Antibody Fv design against a DUF1795 domain-containing protein

The starting design is an antibody Fv that sits across strands and loops of a DUF1795 domain-containing protein from Enterobacterales, reaching nearby helices at its edges.

Starting design: VH: QVQLQESGPGLVKPSQTLSLTCSFSGFSISTPGIGSGWIRQPSGKGLEWLAYILSSGSTLYNPSLKSRLTISKDTSKNQVSLKITSVTAADTAVYFCARVKRGTIDYWGQGTLVTVSS VL: DIQMTQSTSSLSASVGDRVTITCRASQRIDSYLAWYQQKPGKAVKLLIYYASKLQSGVPSRFSGSGSGTDYTLTISSLQQEDFATYFCQQSYTYKTTFGQGTKLEIK

Target sequence: MSDVKYTLSEGTLTLPEAVQDRSMTILSLPKAGASLVLTRAWDVKPGDEEAYLKSQVAKIKRDMKKFTGGEAQDTQVGGRPAQEVALRFENHGVTVHEQLATTMLDDHLLVMAMSRTAPFDEDALALWESIKAGLEFTPGEGA

Backbone model:
């Protein structure tokens, strides 16, 4: 048994094999009126992240009402090259304003979404930028 | 056809501010997903990244020079500018402007020499 | 900081030769590597991005390979116009860094 450690907010699991973390991290930012969701896409290779982002936006456009989406823009996440797009749509009768960013890591694409029911004003955009820029990645095994 | 052309002073005295401008043709600097930047090469030395301005509006500076650097864009003139304050002889270099897409430079200008000398 | 090393500063070859140029990163950059061609009096050209993807308009004799920390640029049949300096760039982080360059001299 080749034991590996997996760390979560409550502590560390010891597991009998390497795992792909397929969890979803959902954080509430009640003072900002926002939620922050992190997900992982394990089947995306370096160089394919733009196509992945386009496909995810297309799914939202297909599945949600009153969709509008901006153009994908280059940005940064934790000092890494990233792309983002601003979206607006209706989900279950509620207008959602969302910033969606993707950045390619060593073995998966990290997807970050910040959602609000109010539009992104200057303070919310500054918060979004601060969250993206402030991510400190854990050292990778292959470093 | 995409072209980038640097314009600069050629000669700058120590302690002054170096101002550089890049004029873009064949595309708009407002094009989504397209960023701009500046790279320099001192004589006989390697290339050094200075700054990017990304399509999101994010500005990124080389930490070793960041307090001296300002990058900006003027979409009405289709231009990107760089200022370097308090120059010294170490700032003597060929300066290149760049078009940037996800950290890769797909077009470079031809470069403009700036000499810092009394 | 991520250092990019091109161990060969110059190399000589004849028209028609197969040429390889190497680049090593001081840490894993996971294929976030580009190759550039610099000729005297001309603007620098992008050849390869994401380690192996050929830029539009670049001849198919150019190819890139490698992963992790070790990368190569290959010219399969050297042409007279390929006399130039070639350098690599990591874009793994926004603080991009470049190799020192390899000057290719054609006999």
């Amino acid at each position: 048994m080749s034991d590996v450690k997996y760390t979560l907010s409550e502590g560390t699991l010891t597991l009998p094999e390497a795992v792909q973390d397929r969890s979803m991290t959902i954080l509430s930012l009640p003072k900002a009126g926002a939620s922050l969701v992190l997900t992982r896409a394990w089947d995306v290779k370096p160089g394919d992240e733009e196509a992945y982002l386009k496909s995810q936006v297309a799914k939202i456009k297909r599945d949600m009402k009153k969709f509008t989406g901006g153009e994908a823009q280059d940005t940064q996440v934790g000092g890494r090259p990233a792309q983002e797009v601003a979206l607006r749509f209706e989900n279950h009768g509620v207008t959602v304003h969302e910033q969606l960013a993707t950045t390619m890591l060593d073995d998966h694409l990290l997807v970050m979404a910040m959602s609000r029911t109010a539009p992104f004003d200057e303070d919310a955009l500054a918060l979004w930028e601060s969250i993206k820029a402030g991510l400190e990645f854990t050292p990778g095994e292959g470093a | 056809q995409v072209q980038l052309q640097e314009s600069g002073p050629g000669l700058v005295k120590p302690s002054q501010t170096l101002s550089l401008t890049c004029s873009f043709s064949g595309f708009s600097i407002s094009t989504p997903g397209i960023g701009s930047g500046w790279i320099r090469q001192p004589s006989g030395k390697g290339l050094e990244w200075l700054a990017y301005i990304l399509s999101s509006g994010s500005t990124l500076y080389n930490p070793s020079l960041k307090s001296r650097l300002t990058i900006s864009k003027d979409t009405s003139k289709n231009q990107v500018s760089l200022k370097i304050t308090s120059v010294t002889a170490a700032d003597t270099a060929v300066y290149f402007c760049a078009r940037v897409k996800r950290g890769t430079i797909d077009y470079w200008g031809q470069g403009t020499l700036v000499t810092v000398s009394s | 900081d991520i250092q990019m090393t091109q161990s060969t500063s110059s190399l000589s070859a004849s028209v028609g030769d197969r040429v390889t140029i190497t680049c090593r990163a001081s840490q894993r950059i996971d294929s976030y590597l580009a190759w550039y061609q610099q000729k005297p009096g001309k603007a620098v050209k992008l050849l390869i991005y994401y380690a192996s993807k050929l830029q539009s308009g670049v001849p198919s004799r150019f190819s890139g390979s490698g992963s992790g920390t070790d990368y190569t640029l290959t010219i399969s049949s050297l042409q007279q116009e390929d006399f130039a300096t070639y350098f690599c760039q990591q874009s793994y982080t926004y603080k991009t860094t470049f190799g020192q360059g390899t000057k290719l001299e054609i006999k």

Every verdict on binding here comes from a computed interface, and neither structures nor outcomes are measured. Numbering runs sequentially along each chain, with no antibody scheme. Binder residues are marked heavy or light, and all others belong to the target.

The heavy chain follows the target from E71 to Q76, with heavy G33 and heavy S56 pairing backbone to backbone with A72 and D74, respectively. Heavy R102 forms a salt bridge with E50. Light Y32 rests against P46 and M104, light Y50 against G47, and light Y92 and light Y94 hold the turn around G79 and R80. Each round mutates the best design so far, called the incumbent.

Round 1 makes heavy S56N in CDR-H2. After this mutation, the predicted affinity for the target is far higher. The serine hydrogen-bonds to the backbone of D74 and leans on T75. Asparagine keeps the backbone pairing, packs against both residues, and hydrogen-bonds to T75, E84 and E129. Its longer amide side chain apparently reaches polar partners that a short hydroxyl cannot. This design becomes the incumbent.

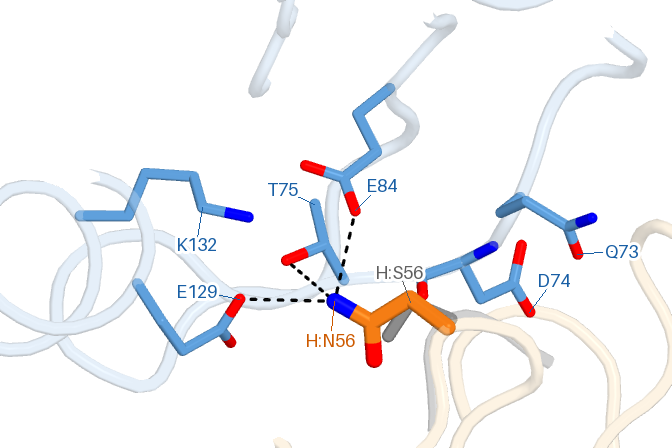
Heavy S56N is shown with D74, T75, E84 and E129, the old side chain in gray, the new one in orange and the target residues in blue. These views use one predicted model apiece and draw its polar contacts as dashes; the text counts only contacts that most of the models share.

Round 2 pairs heavy L60V with light Y50R. As long as both are included, the binder is expected to track the incumbent closely. Heavy position 60 only grazes Q76 with either side chain. In CDR-L2, light R50 trades the tyrosine's packing against G47 for a salt bridge with E49. Heavy R102 also gains a salt bridge with D74, while light Y32 loses its contact with P46. Gains and losses may cancel, and the incumbent stays.

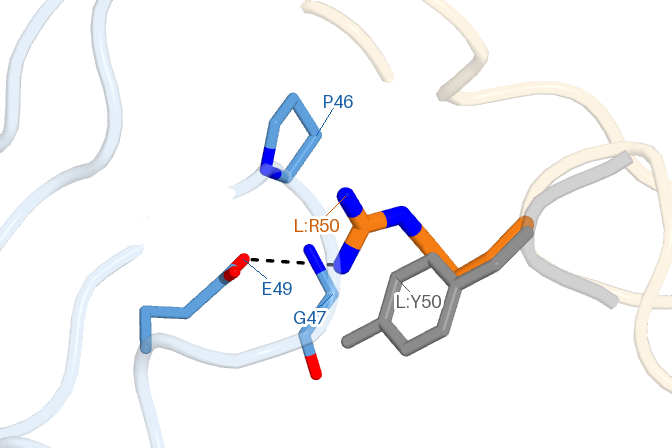
Light Y50R is shown beside P46, G47 and E49.

Round 3 tries heavy S58K and heavy L60M, both in CDR-H2. With these mutations, the design likely ranks far below the incumbent in predicted binding. Beforehand, heavy S58 hydrogen-bonds to E129 and heavy L60 brushes Q76. The variant cannot be placed reliably on the target, so there are no new contacts to explain the drop or assign it to one mutation. Lysine near a glutamate looks attractive, but opposite charges still need suitable geometry. Both mutations are discarded.

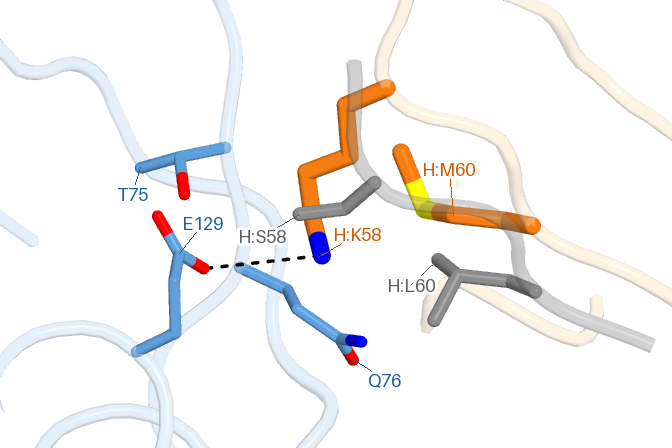
Heavy S58K and heavy L60M are shown with T75, Q76 and E129.

Round 4 is light Y92W in CDR-L3. If it is applied, binding is predicted to stay about flat. The tyrosine packs against R80 and G142, bonds to R80 through its backbone, and hydrogen-bonds to D106. Tryptophan gives up those bonds and lies against R80 and L105. An aromatic face against the arginine may be most of what this position needs. The incumbent keeps its tyrosine.

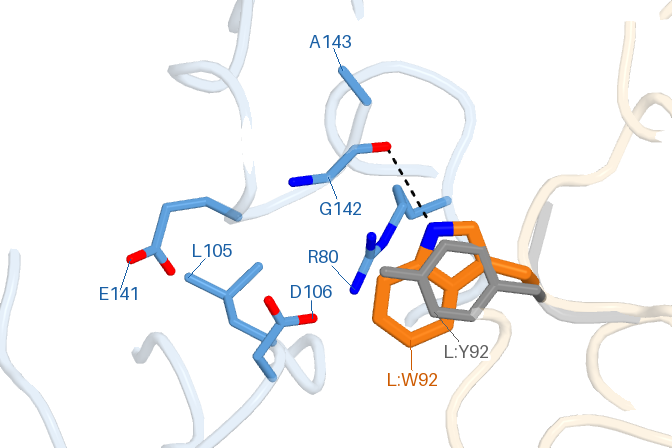
Light Y92W is shown among R80, L105, D106 and G142.

Round 5 makes light Y94P in the same loop. After this mutation, the computed affinity is much lower. The tyrosine lies across Q76, R80 and P81, hydrogen-bonds to the backbone of T75, and pairs its own backbone with G79. The proline variant has no dependable bound structure. Proline lacks both a backbone NH and a broad aromatic ring, so it plausibly disrupts the pairing and the packing together. It is rejected.

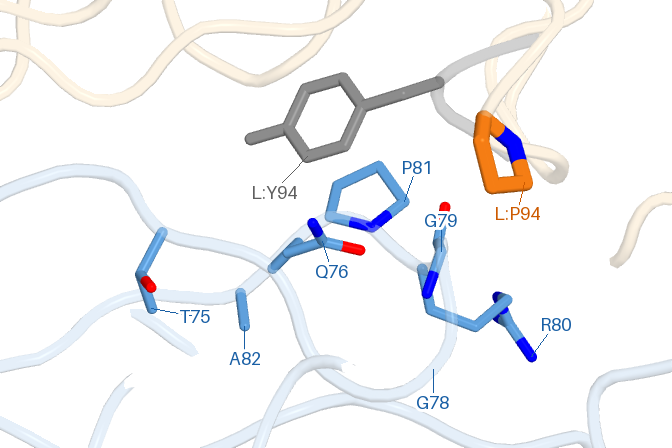
Light Y94P, laid onto the earlier design's pose, is shown with Q76, G79, R80 and P81.

Round 6 combines heavy L54T and light K53R. As long as this pair is included, the binder is predicted to underperform the incumbent by a wide margin. In the incumbent, heavy L54 in CDR-H2 packs against T75, and light K53 in CDR-L2 only skims G47 and D48. The variant's placement is too uncertain to yield contacts, and this round alone cannot separate the two mutations. The incumbent is unchanged.

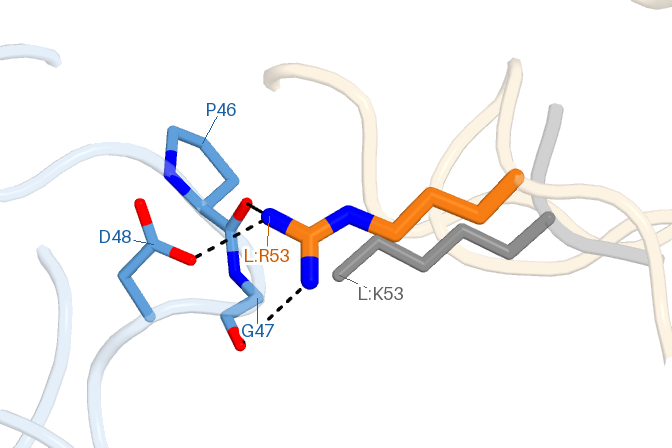
Light K53R is shown near P46, G47 and D48.

Round 7 combines heavy L60V and light K53R. With this pair, the design likely ranks alongside the incumbent in computed binding. Heavy V60 remains marginal at Q76. Light R53 hydrogen-bonds to the backbones of P46 and G47, packs against G47 and forms a salt bridge with D48, yet these contacts bring no clear gain, and neither mutation is kept. Since the arginine is tolerated here, heavy L54T becomes the likelier cause of the drop in round 6, perhaps because threonine is too short to replace leucine against T75.

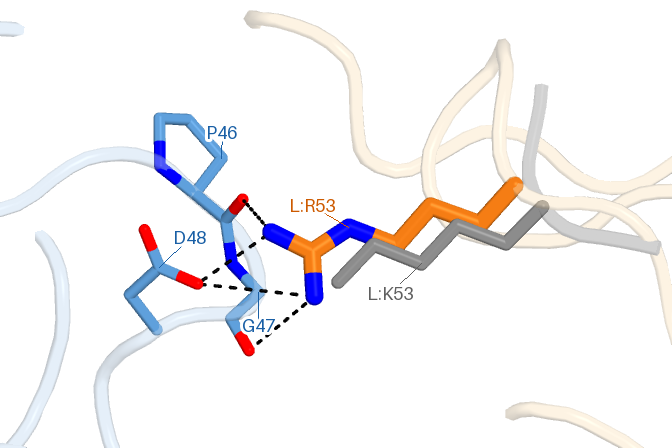
Light K53R is shown with the target stretch from P46 to D48.

Round 8 combines heavy G35S and light K53R. If both are applied, modelled binding goes up. Heavy G35 in CDR-H1 has no consistent contact with the target, whereas serine offers a hydroxyl to D74. Light R53 engages P46, G47 and D48 just as in round 7. That comparison points to the serine as the source of the gain, although it is not tested alone and the two may cooperate. Both enter the incumbent.

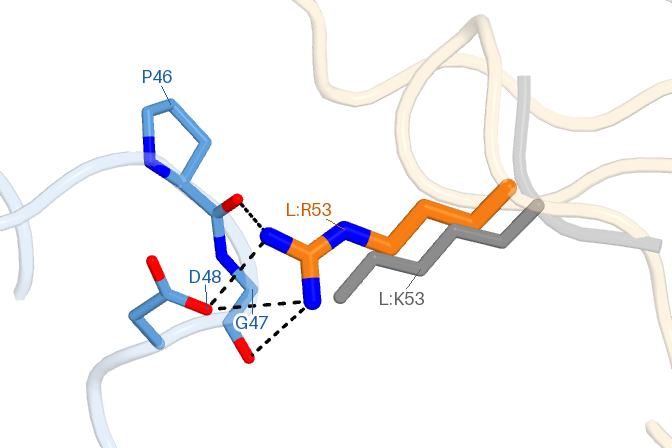
Light K53R is shown alongside P46, G47 and D48.

Round 9 makes heavy S55F and light Y94M. After these mutations, the predicted affinity is far lower. Heavy S55 hydrogen-bonds to Q73 and the backbone of D74, while phenylalanine merely packs against Q73. Heavy G33 also loses its bond to Q73, and heavy N56 its backbone pairing and packing with D74. Light M94 preserves most of the tyrosine's contacts, though not the bond to T75. The pattern suggests that the bulky ring pushes the heavy chain off the strand, but the methionine may share the blame. Neither is kept.

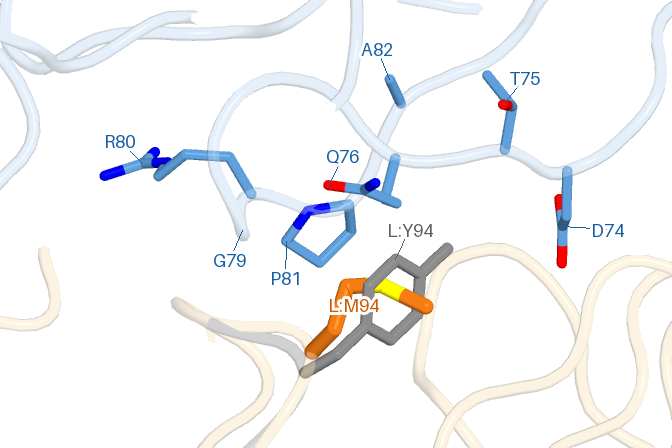
Light Y94M is shown with T75, Q76, G79, R80 and P81.

Round 10 changes CDR-L3 with light S91A and light K95P. As long as both are included, the binder is expected to outbind the incumbent. Direct contacts do not explain this: light position 91 only brushes P81 before and after, and light position 95 has no stable contact with either residue. Elsewhere, light T93 gains a hydrogen bond to the backbone of G79 and heavy L60 settles against Q76. Light D30 stops packing against the like-charged D106, light Y92 loses its backbone bond to R80, and light Y94 loses its bond to T75. The pair may reshape or stiffen the loop, and both mutations are carried forward.

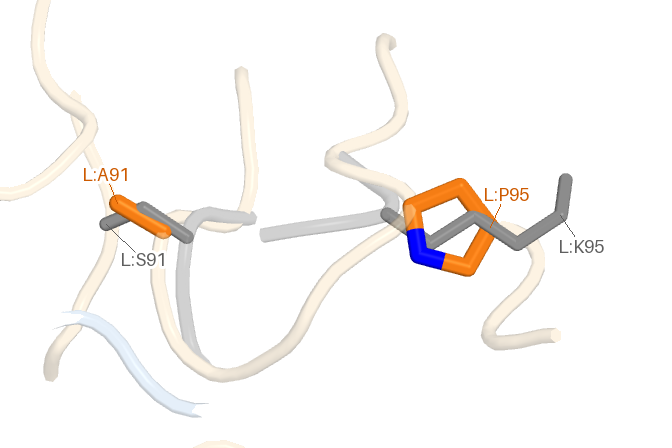
Light S91A and light K95P are shown, with no target residue close enough to be drawn.

Round 11 is light T93K. With this mutation, the design is predicted to rank about level with the incumbent as a binder. Lysine exchanges the threonine's bond to the G79 backbone for packing against R80, and light Y92 now bonds to R80 through its backbone instead of its side chain. This looks like an even trade, and the threonine stays.

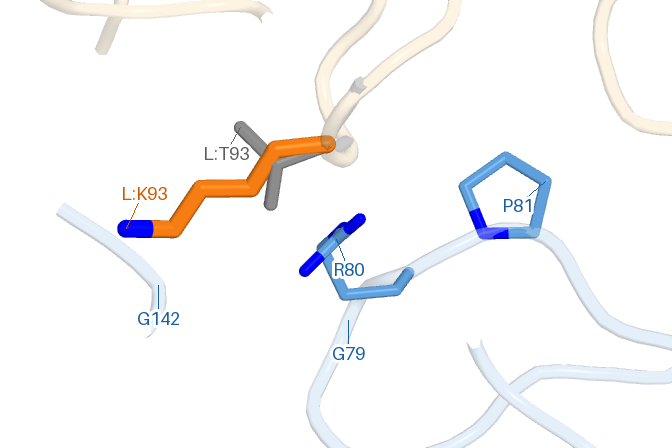
Light T93K is shown near G79, R80 and P81.

Round 12 tries heavy P32I and heavy S35G in CDR-H1. If they are applied, computed binding goes down. Isoleucine keeps the proline's contact with E71 and adds Q73, but the return to glycine removes the hydrogen bond to D74. Heavy G33 also loses its backbone pairing with A72, and heavy K101 loses the salt bridge it makes with E50 in the incumbent. This fits a useful role for heavy S35, though replacing the proline could itself alter the loop. Both mutations are dropped.

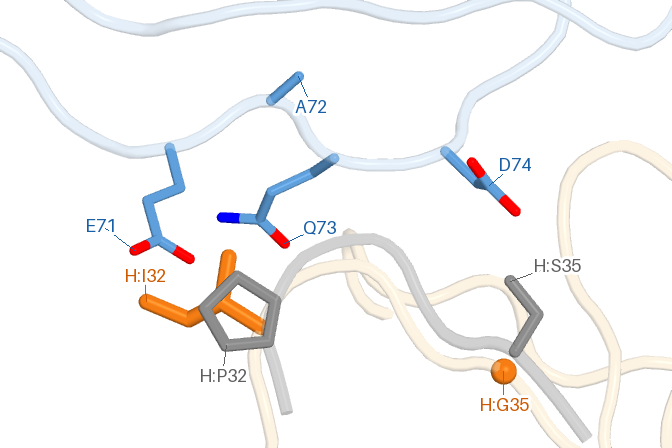
Heavy P32I and heavy S35G are shown along E71, A72, Q73 and D74.

Round 13 makes heavy N56H. After this mutation, the expected affinity is lower. Histidine makes a hydrogen bond to the backbone of D74 but lacks the asparagine's packing and its links to T75, E84 and E129. With both serine and histidine trailing asparagine, the site seems to favor the size and geometry of the amide over polarity alone. The asparagine stays.

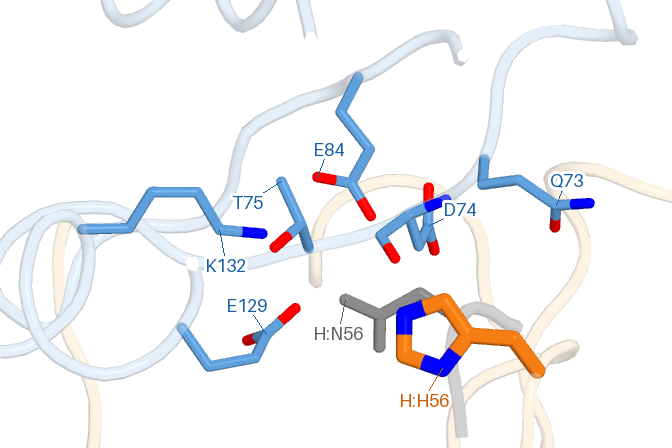
Heavy N56H is shown with D74, T75, E84 and E129.

Round 14 pairs heavy R102H with light R53Y. As long as these are included, the binder is predicted to fall short of the incumbent. In CDR-H3, heavy H102 retains the arginine's backbone bond to D74 and its packing against Q83, and adds a side-chain bond to D74. Light Y53 only glances off P46 and D48, giving up the hydrogen bonds and salt bridge. The visible losses lie in the light chain, but both mutations remove positive charge near an acidic surface, so either could contribute. Neither is kept.

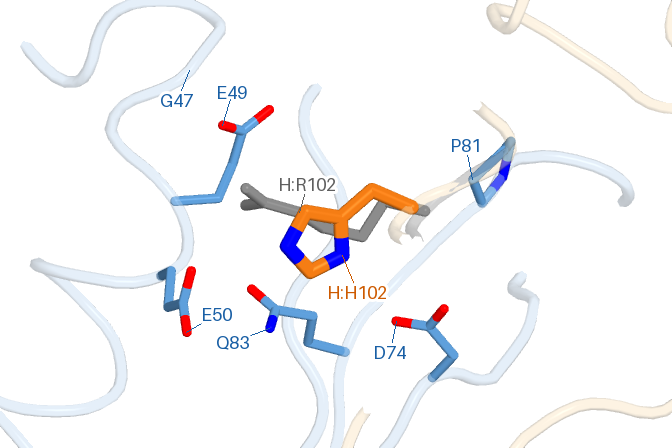
Heavy R102H is shown among E49, E50, D74 and Q83.

Round 15 is heavy K101F in CDR-H3. With this mutation, the design likely ranks below the incumbent in modelled binding. The lysine's salt bridge with E50 gives way to faint contact with E50, D74 and Q83, while heavy R102 picks up packing against E49. A nonpolar ring appears to be a poor substitute for a positive charge among these carboxylates. The lysine stays.

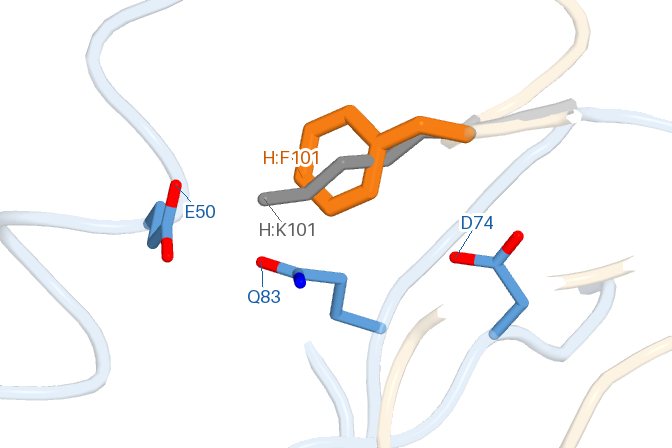
Heavy K101F is shown with E50, D74 and Q83.

The best design overall is the incumbent from round 10, which is predicted to bind far better than the start and has a confidently modelled interface. It carries heavy G35S, heavy S56N, light K53R, light S91A and light K95P.

Final design: VH: QVQLQESGPGLVKPSQTLSLTCSFSGFSISTPGISSGWIRQPSGKGLEWLAYILSNGSTLYNPSLKSRLTISKDTSKNQVSLKITSVTAADTAVYFCARVKRGTIDYWGQGTLVTVSS VL: DIQMTQSTSSLSASVGDRVTITCRASQRIDSYLAWYQQKPGKAVKLLIYYASRLQSGVPSRFSGSGSGTDYTLTISSLQQEDFATYFCQQAYTYPTTFGQGTKLEIK

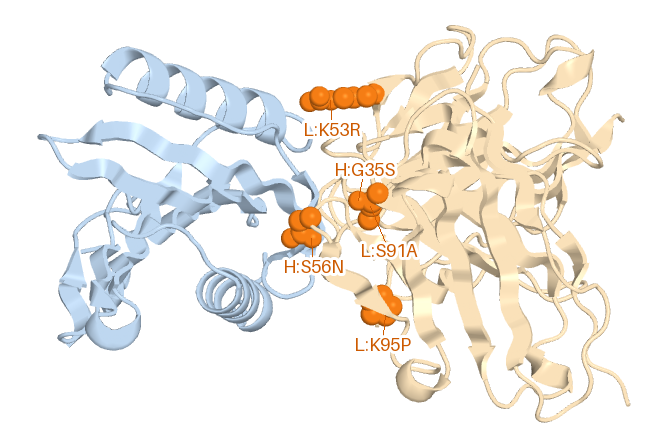
The whole final complex is shown with the target in pale blue, the binder in pale orange and the side chains that differ from the start as orange spheres.

The predictions favor a binder that lines the target strand from Q73 to T75 with compact hydrogen-bonding side chains. The clearest case is asparagine at heavy 56, which also reaches E84 and E129. Serines at heavy 35 and heavy 55 and leucine at heavy 54 appear to support it, though that evidence comes from paired mutations. Around the acidic helix, the predictions favor positive charge, with lysine at heavy 101 facing E50 and, less certainly, arginine at light 53 facing D48. At the turn from G79 to P81, they accept either tyrosine or tryptophan at light 92, and favor tyrosine at light 94 along with the combination of light A91 and light P95.

Valine at heavy 60, arginine at light 50 and lysine at light 93 appear tolerated without benefit, so a new contact does not guarantee better predicted binding. The computed results argue against proline at light 94, histidine at heavy 56 and phenylalanine at heavy 101. More tentatively, they argue against bulk at heavy 55, a shorter polar residue at heavy 54, and lysine at heavy 58 combined with methionine at heavy 60.